Q: The target is a phage tail protein from Entomomonas moraniae, possibly a single domain of it: MVAIEGILPYPIKYEGKLFKPPPDTPWIEIKHIPTTTEPLQTVEKLGGILQIDINHPLDTSAPKLLEDADKVKARLRPHVRFEYNGQSFTVRKVDYSQILIKDNYNVIHLSIYYKATINF

The starting binder is a nanobody, numbered sequentially along its chain: QVQLVESGGGLAQAGGSLRLSCAASGRTSSTKVSAWFRQPPGKEREFVAAGYWSDGPTYYADSVKGRFTISRDNAKNTVYLQMNSLKPEDTAVYYCAATLGYNPWLPEDMDYWGQGTQVTVSS

Co-folded model of the target and the binder:
């Protein structure tokens, strides 16, 4: 079981929490695309996206940012189980963007497509 | 549980040095970040420095960059704060903190705190 928060040793911005981005070091943003599930007598499978944005200072070379993205993808191969926010998920695939510039950072957006099982 | 015990505080003259230690005991393997905070007289607790127990970056408040250095001894489960070029403005109670999470910045993100050690810098 892979712990998402343990893959890279950088500060993490979570949705809805106060966060001060570091000026001179990398940081990560994690967004969970919520799925609404009605309670049922049967097991339901949830599909969804966990989005991870890796942010590096502008003076960081592109290969360093790509190395971080490759580390995440290498840990989250298809069919790997991972844990986030106390829940377990199974990776379907991981895609990531080209390098973008946002504010004062180079950014790669990773989309972790997953499935999960909720038992009632 | 993790217990944190600071030592090395005391009186220093401006321009002097002190080294603070934070000894950790208990289930220390689950903490990811160690940090130092300080509370100056009459002020709120403020961030000083932090580092990851894995090989990650270190962080410093702007007011201490270049003067203070955080380090660790993994074998002793001890985190250090080397404080050089001390100023009267560095006078505060210094607290060691640790978290199971990854964010080093805010007191609210820390899971464990030491008792604090007084540092006083005279002019």
């Amino acid at each position: 079981m892979v712990a998402i928060e343990g893959i890279l040793p950088y500060p993490i911005k979570y949705e809805g929490k106060l966060f001060k981005p570091p000026p001179d070091t990398p940081w990560i943003e994690i967004k969970h695309i919520p799925t609404t599930t009605e309670p049922l007598q049967t097991v339901e499978k949830l599909g969804g996206i966990l989005q991870i944005d890796i942010n590096h200072p502008l003076d960081t070379s592109a290969p360093k940012l790509l190395e971080d993205a490759d580390k995440v993808k290498a840990r989250l191969r298809p069919h790997v189980r991972f844990e986030y926010n106390g829940q377990s998920f199974t990776v379907r695939k991981v895609d990531y963007s080209q390098i973008l510039i946002k504010d004062n950072y180079n950014v790669i957006h990773l989309s972790i497509y997953y499935k999960a099982t909720i038992n009632f | 549980q993790v217990q944190l015990v600071e030592s090395g505080g005391g009186l220093a003259q401006a321009g002097g040095s002190l080294r603070l230690s934070c000894a950790a005991s208990g289930r220390t393997s689950s903490t990811k970040v160690s940090a130092w905070f300080r509370q100056p007289p009459g002020k709120e607790r403020e961030f000083v420095a932090a580092g990851y127990w894995s090989d990650g970056p270190t962080y410093y408040a702007d007011s201490v960059k270049g003067r203070f250095t955080i380090s660790r001894d993994n074998a002793k489960n001890t985190v250090y704060l080397q404080m050089n070029s001390l100023k009267p403005e560095d006078t505060a109670v210094y607290y060691c903190a640790a978290t199971l999470g990854y964010n080093p910045w805010l007191p609210e993100d820390m899971d464990y705190w030491g008792q604090g050690t007084q540092v006083t810098v005279s002019s």

A: All structures and binding effects here are computed, and only experiments could confirm them.

Q: What does W105F do in the binder's CDR3?

A: It is predicted to impair binding. W105 rests against the target's P22 and hydrogen-bonds to the backbone of its K20. Phenylalanine is aromatic but has no polar group for such a bond, which may be the problem. The variant cannot be placed reliably on the target, and the starting design remains the parent sequence.

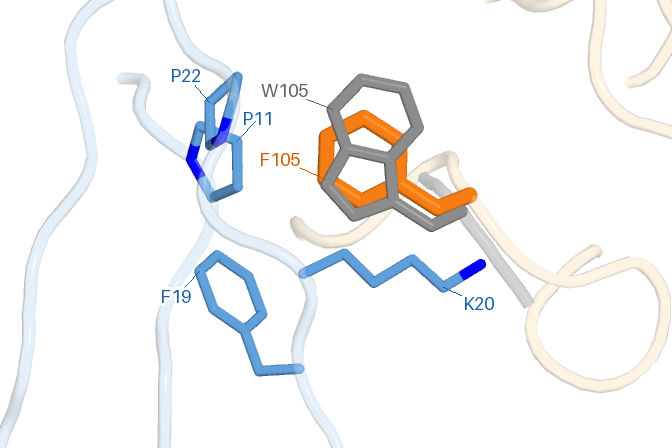
W105F near target residues P11, F19, K20 and P22, with the old side chain in gray, the new one in orange and the target's residues in blue. Here and below, any dashes link polar atoms that lie close in one sampled model; the discussion ignores those that don't recur across predictions.

Q: And D109E, in the same loop?

A: This variant is less likely to bind, by the model. D109 forms a salt bridge with the target's K17. Glutamate keeps the charge but carries it one carbon farther out, perhaps a poorer fit. With no dependable binding arrangement to inspect, that is only a guess. D109 stays.

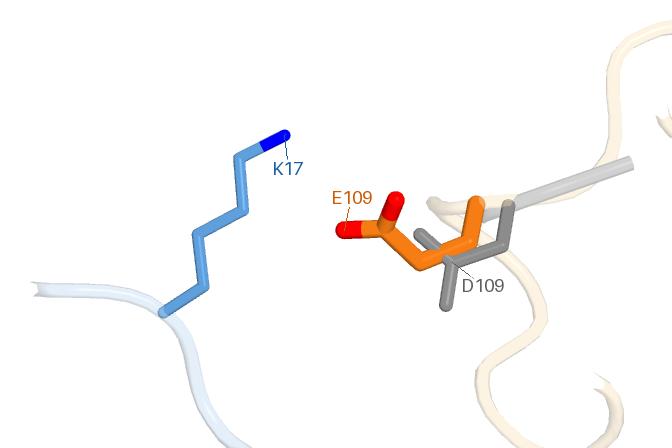
D109E beside the target's K17.

Q: What about P104K, also in CDR3?

A: Binding is predicted to suffer. P104 lies against the target's P11, one nonpolar ring on another. A flexible, charged lysine is plausibly a poor partner for that surface, though the variant's position on the target is uncertain. The mutation is dropped.

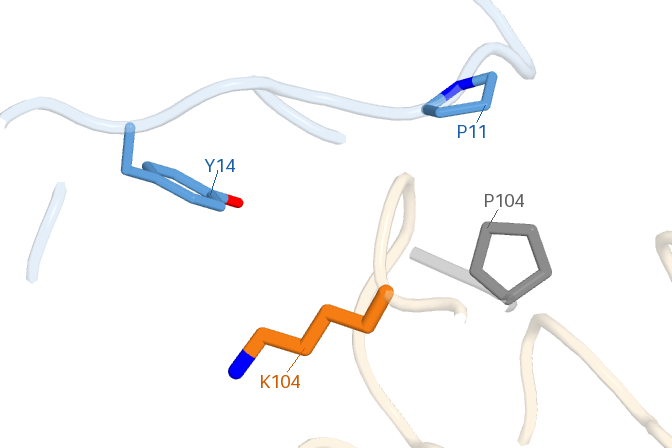
P104K laid onto the parent's pose, with target residues P11 and Y14.

Q: How does Y102G in CDR3 fare?

A: The model makes it less likely to bind. Y102 covers the target's helical residues E5 and G6, along with I12 on a strand. Glycine has no side chain to fill that space and may also loosen the loop. No clear complex emerges, and the tyrosine is retained.

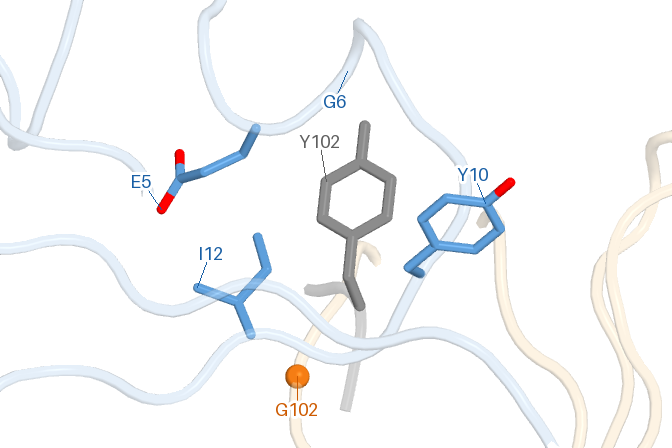
Y102G laid onto the parent's pose, with target residues E5, G6, Y10 and I12.

Q: Back at position 104, what does P104W do?

A: It is predicted to improve binding. Proline touches only the target's P11, whereas tryptophan also reaches P22 and T25. Aromatic faces pair well with proline rings, so a broad indole probably suits this patch in a way that lysine does not.

The surroundings shift too. The binder's P57 moves from the target's Y10 to P9, and its W105 gains contact with P23. Its Y59 leaves the target's P11, and its framework residue K65 loses a salt bridge with the target's D24. This variant becomes the parent sequence.

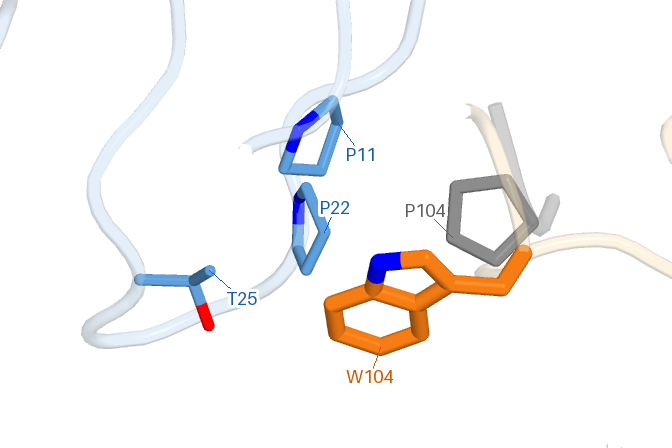
P104W with target residues P11, P22 and T25.

Q: What happens with W53F in CDR2?

A: By the model, the variant is more likely to bind. Neither residue makes lasting contact with the target, so the contacts do not explain the gain. An indirect effect on the shape of CDR2 is one possibility. W53F joins P104W in the parent sequence.

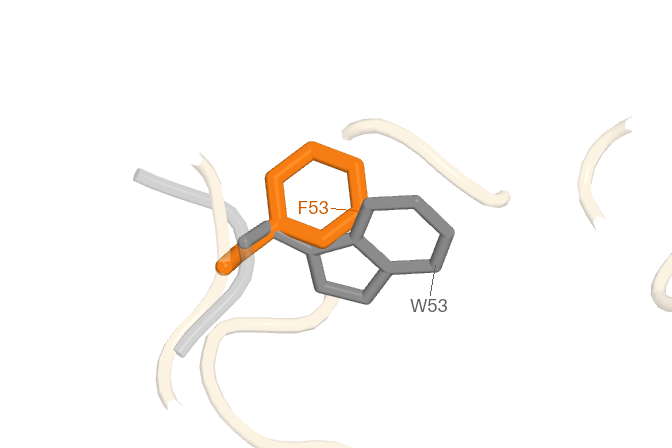
W53F, with no target residue close enough to be drawn.

Q: And W105Y in CDR3?

A: The prediction is for improved binding. In the current parent, W105 lies against the target's P22 and P23. Tyrosine keeps both contacts and adds one with K20, suggesting a better fit along this loop. Like tryptophan, and unlike phenylalanine, it combines a ring with a polar group. That may matter, although phenylalanine is judged against a different parent, so the hydroxyl's role is not isolated. W105Y is carried forward with P104W and W53F.

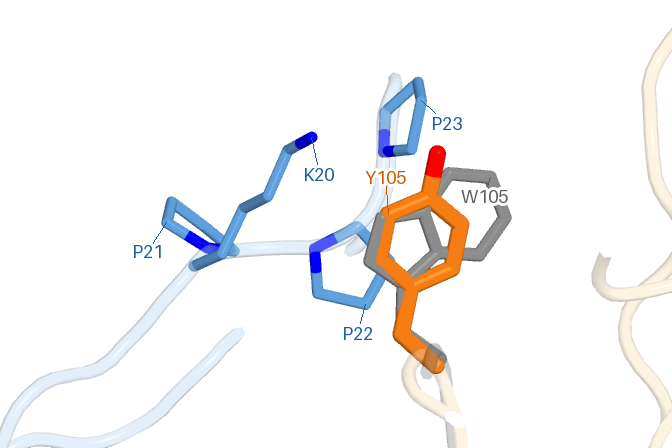
W105Y along target residues K20, P21, P22 and P23.

Q: What does S54R do in CDR2?

A: Predicted binding is essentially unchanged. Neither serine nor arginine engages the target consistently, which probably explains why the added bulk and charge matter little. The parent sequence keeps S54.

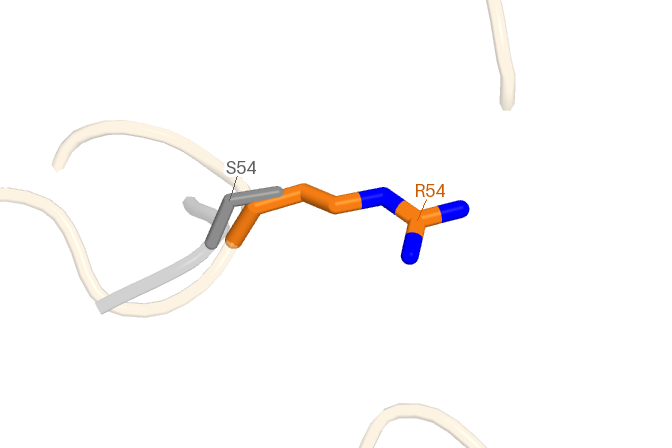
S54R, with no target residue near enough to be shown.

Q: What about Y52N, in the same loop?

A: It is predicted to impair binding severely. Y52 sits against the target's P9 and Y10, while the small, polar asparagine only grazes P9. Elsewhere, the binder's P57 loses the target's P9 and its Y102 loses I12, although its L106 picks up the target's L18. The large ring therefore seems to help seat both CDR2 and CDR3. Y52 stays.

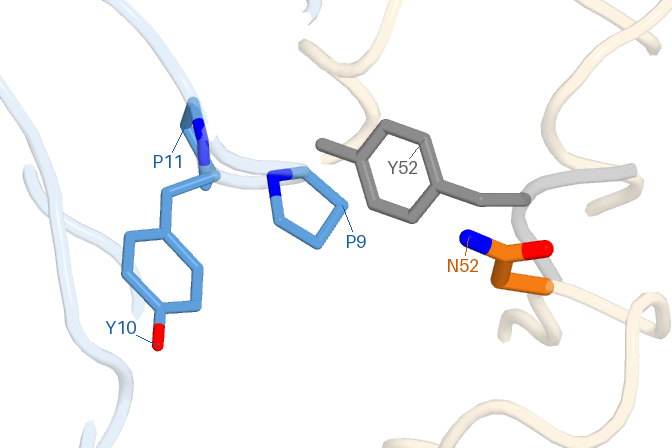
Y52N with target residues P9, Y10 and P11.

Q: How does P57R in CDR2 turn out?

A: The variant is much less likely to bind, by the model. P57 rests on the target's P9, and arginine replaces that contact with a hydrogen bond to the P9 backbone. The binder's Y52 also bonds to that backbone, its Y102 gains the target's P9, and its N103 gains packing against I12. However, Y52 comes away from the target's Y10, and Y102 from I12. The new bonds apparently cannot make up for the disturbed packing, and proline's rigidity may be missed too. The parent is unchanged.

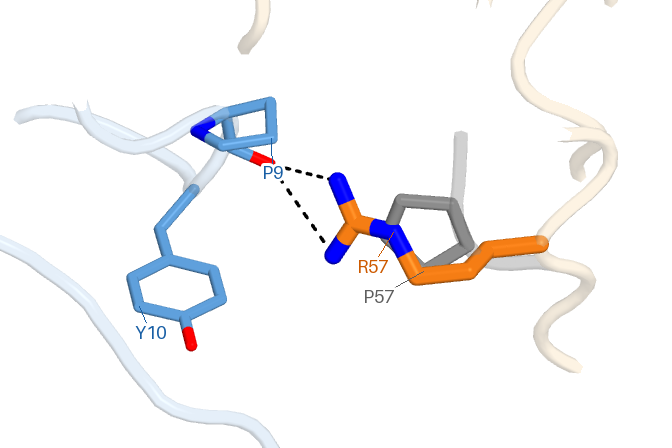
P57R beside target residues P9 and Y10.

Q: And Y52E?

A: A large loss of binding is predicted. Glutamate removes the ring that meets the target's P9 and Y10 and offers a negative charge to a largely nonpolar surface. That mismatch is a plausible cause, but the model finds no convincing placement for the variant. It is set aside.

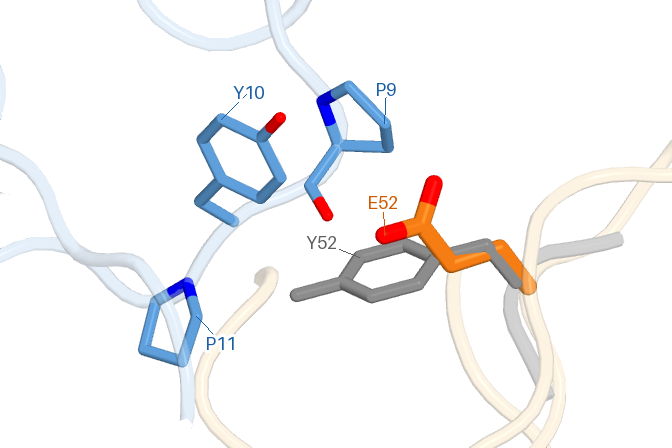
Y52E laid onto the parent's pose, with target residues P9, Y10 and P11.

Q: What does Y59T do in CDR2?

A: It is predicted to impair binding greatly. In the current parent, Y59 hydrogen-bonds to the backbone of the target's P9 and leans on T25. Threonine also has a hydroxyl, but is probably too short to span those sites. How the variant would sit is unresolved, and Y59 is kept.

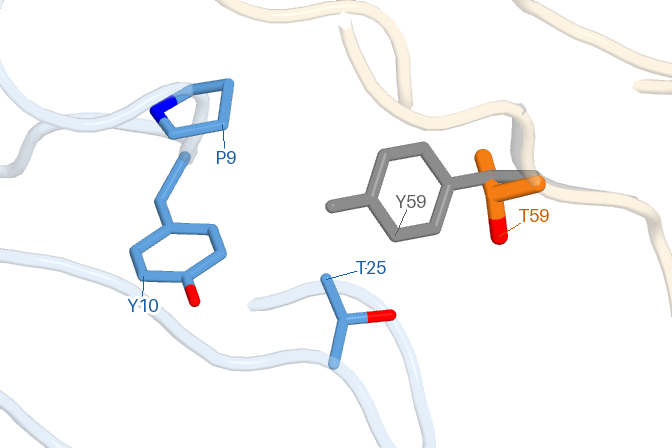
Y59T laid onto the parent's pose, with target residues P9, Y10 and T25.

Q: What about isoleucine at position 52, Y52I?

A: By the model, it is less likely to bind, though the drop is smaller than with asparagine or glutamate. Isoleucine loses the target's Y10 and merely brushes P9. The binder's P57 loses the target's P9, and its Y102 shifts from I12 to P9, while its N103 and L106 gain packing on the target's I12 and L18, respectively. A nonpolar side chain seems to soften the loss without replacing the long, flat ring. The mutation is not kept.

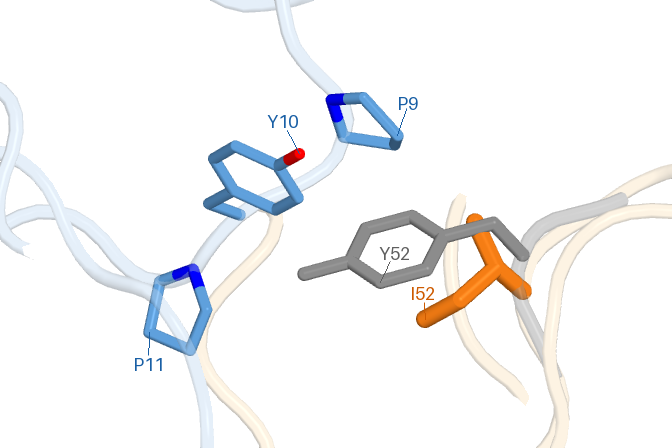
Y52I with target residues P9, Y10 and P11.

Q: And Y105A in CDR3?

A: Predicted binding falls sharply. Alanine's methyl group is presumably too small to cover the target's K20, P22 and P23 as tyrosine does, and the model cannot settle on a complex. Y105 remains.

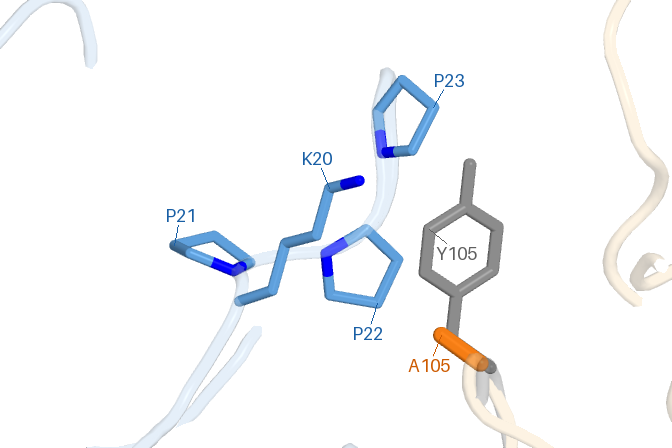
Y105A along target residues K20, P21, P22 and P23.

Q: How does Y102T in that loop compare with the parent?

A: It is far less likely to bind, according to the model. Threonine makes a hydrogen bond to the backbone of the target's Y10, but gives up tyrosine's packing on E5, G6 and I12. Together with the glycine result, this suggests that the site needs broad coverage. The variant is dropped.

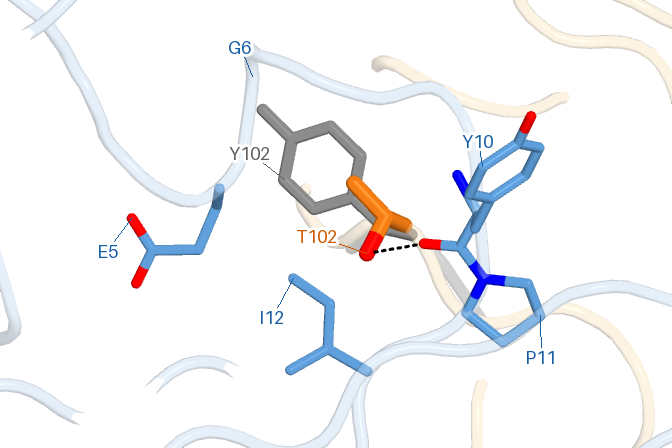
Y102T among target residues E5, G6, Y10, P11 and I12.

Q: What does Y52F do in CDR2?

A: It is predicted to impair binding, about as much as isoleucine. Phenylalanine lacks only the hydroxyl, and it still lies against the target's P9, but the contact with Y10 is gone. The hydroxyl may supply reach or help orient the ring, even though it shows no hydrogen bond to the target in the parent. Tyrosine stays.

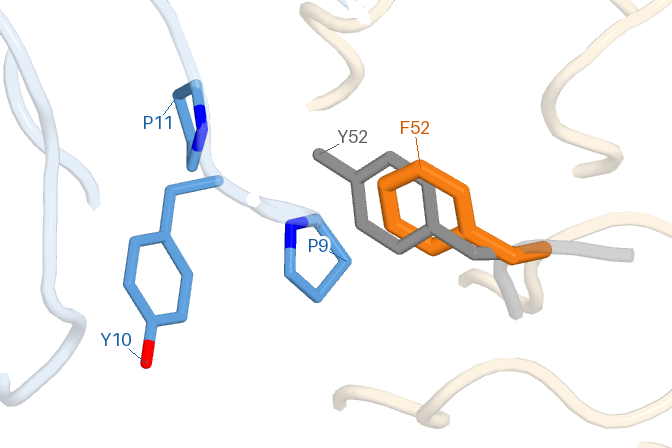
Y52F with target residues P9, Y10 and P11.

Q: And Y102R in CDR3?

A: The model predicts that it strongly impairs binding. Arginine still touches the target's E5 and I12 and hydrogen-bonds to the backbone of E5 and L8, but it loses G6. The binder's N103 also gains packing on the target's I12 and F19, and its L106 on L18. These contacts do not readily explain so large a loss. Perhaps a flexible, charged chain cannot replace a flat ring lying over glycine. Y102 is retained.

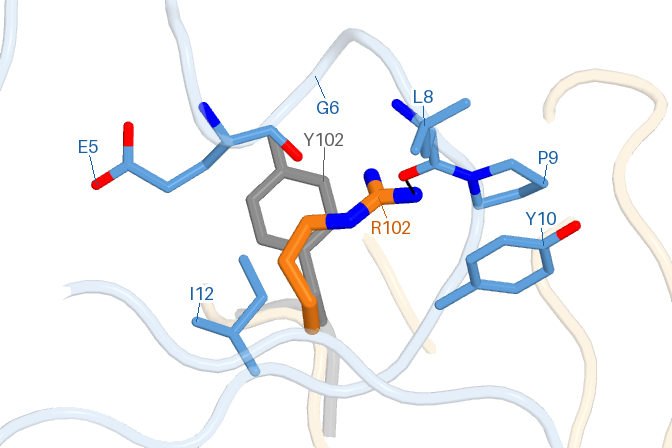
Y102R among target residues E5, G6, L8, P9, Y10 and I12.

Q: Which design comes out best overall?

A: The one carrying W53F, P104W and W105Y. It is predicted to bind far better than the starting design, with moderate confidence in the modelled interface. Its sequence is: QVQLVESGGGLAQAGGSLRLSCAASGRTSSTKVSAWFRQPPGKEREFVAAGYFSDGPTYYADSVKGRFTISRDNAKNTVYLQMNSLKPEDTAVYYCAATLGYNWYLPEDMDYWGQGTQVTVSS

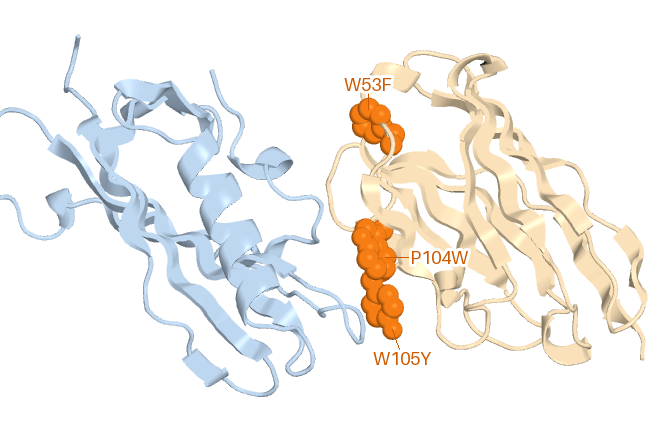
The whole final complex, with the target in pale blue, the binder in pale orange and the side chains that differ from the start as orange spheres.

Q: What does this target want from a binder?

A: The predictions favor aromatic side chains spread over its proline-rich loops. In CDR3, they favor tryptophan at 104 across the target's P11, P22 and T25, tyrosine at 105 along K20, P22 and P23, and tyrosine at 102 over E5, G6 and I12. The binder's N103 adds a hydrogen bond to the target's I12 backbone, and its L106 rests on K20, though neither is varied here.

In CDR2, they favor tyrosine at 52 against the target's P9 and Y10, proline at 57 against P9, and tyrosine at 59 linking the P9 backbone with T25. Phenylalanine at 53 helps for no evident reason, and position 54 tolerates arginine.

The changes to avoid are shrinking the contact rings, putting charged side chains in their place, and trading packing for backbone hydrogen bonds. Even conservative swaps such as Y52F, W105F and D109E are predicted to weaken binding. The binder's D62 also sits near the target's like-charged D24, a possible repulsion that remains untested.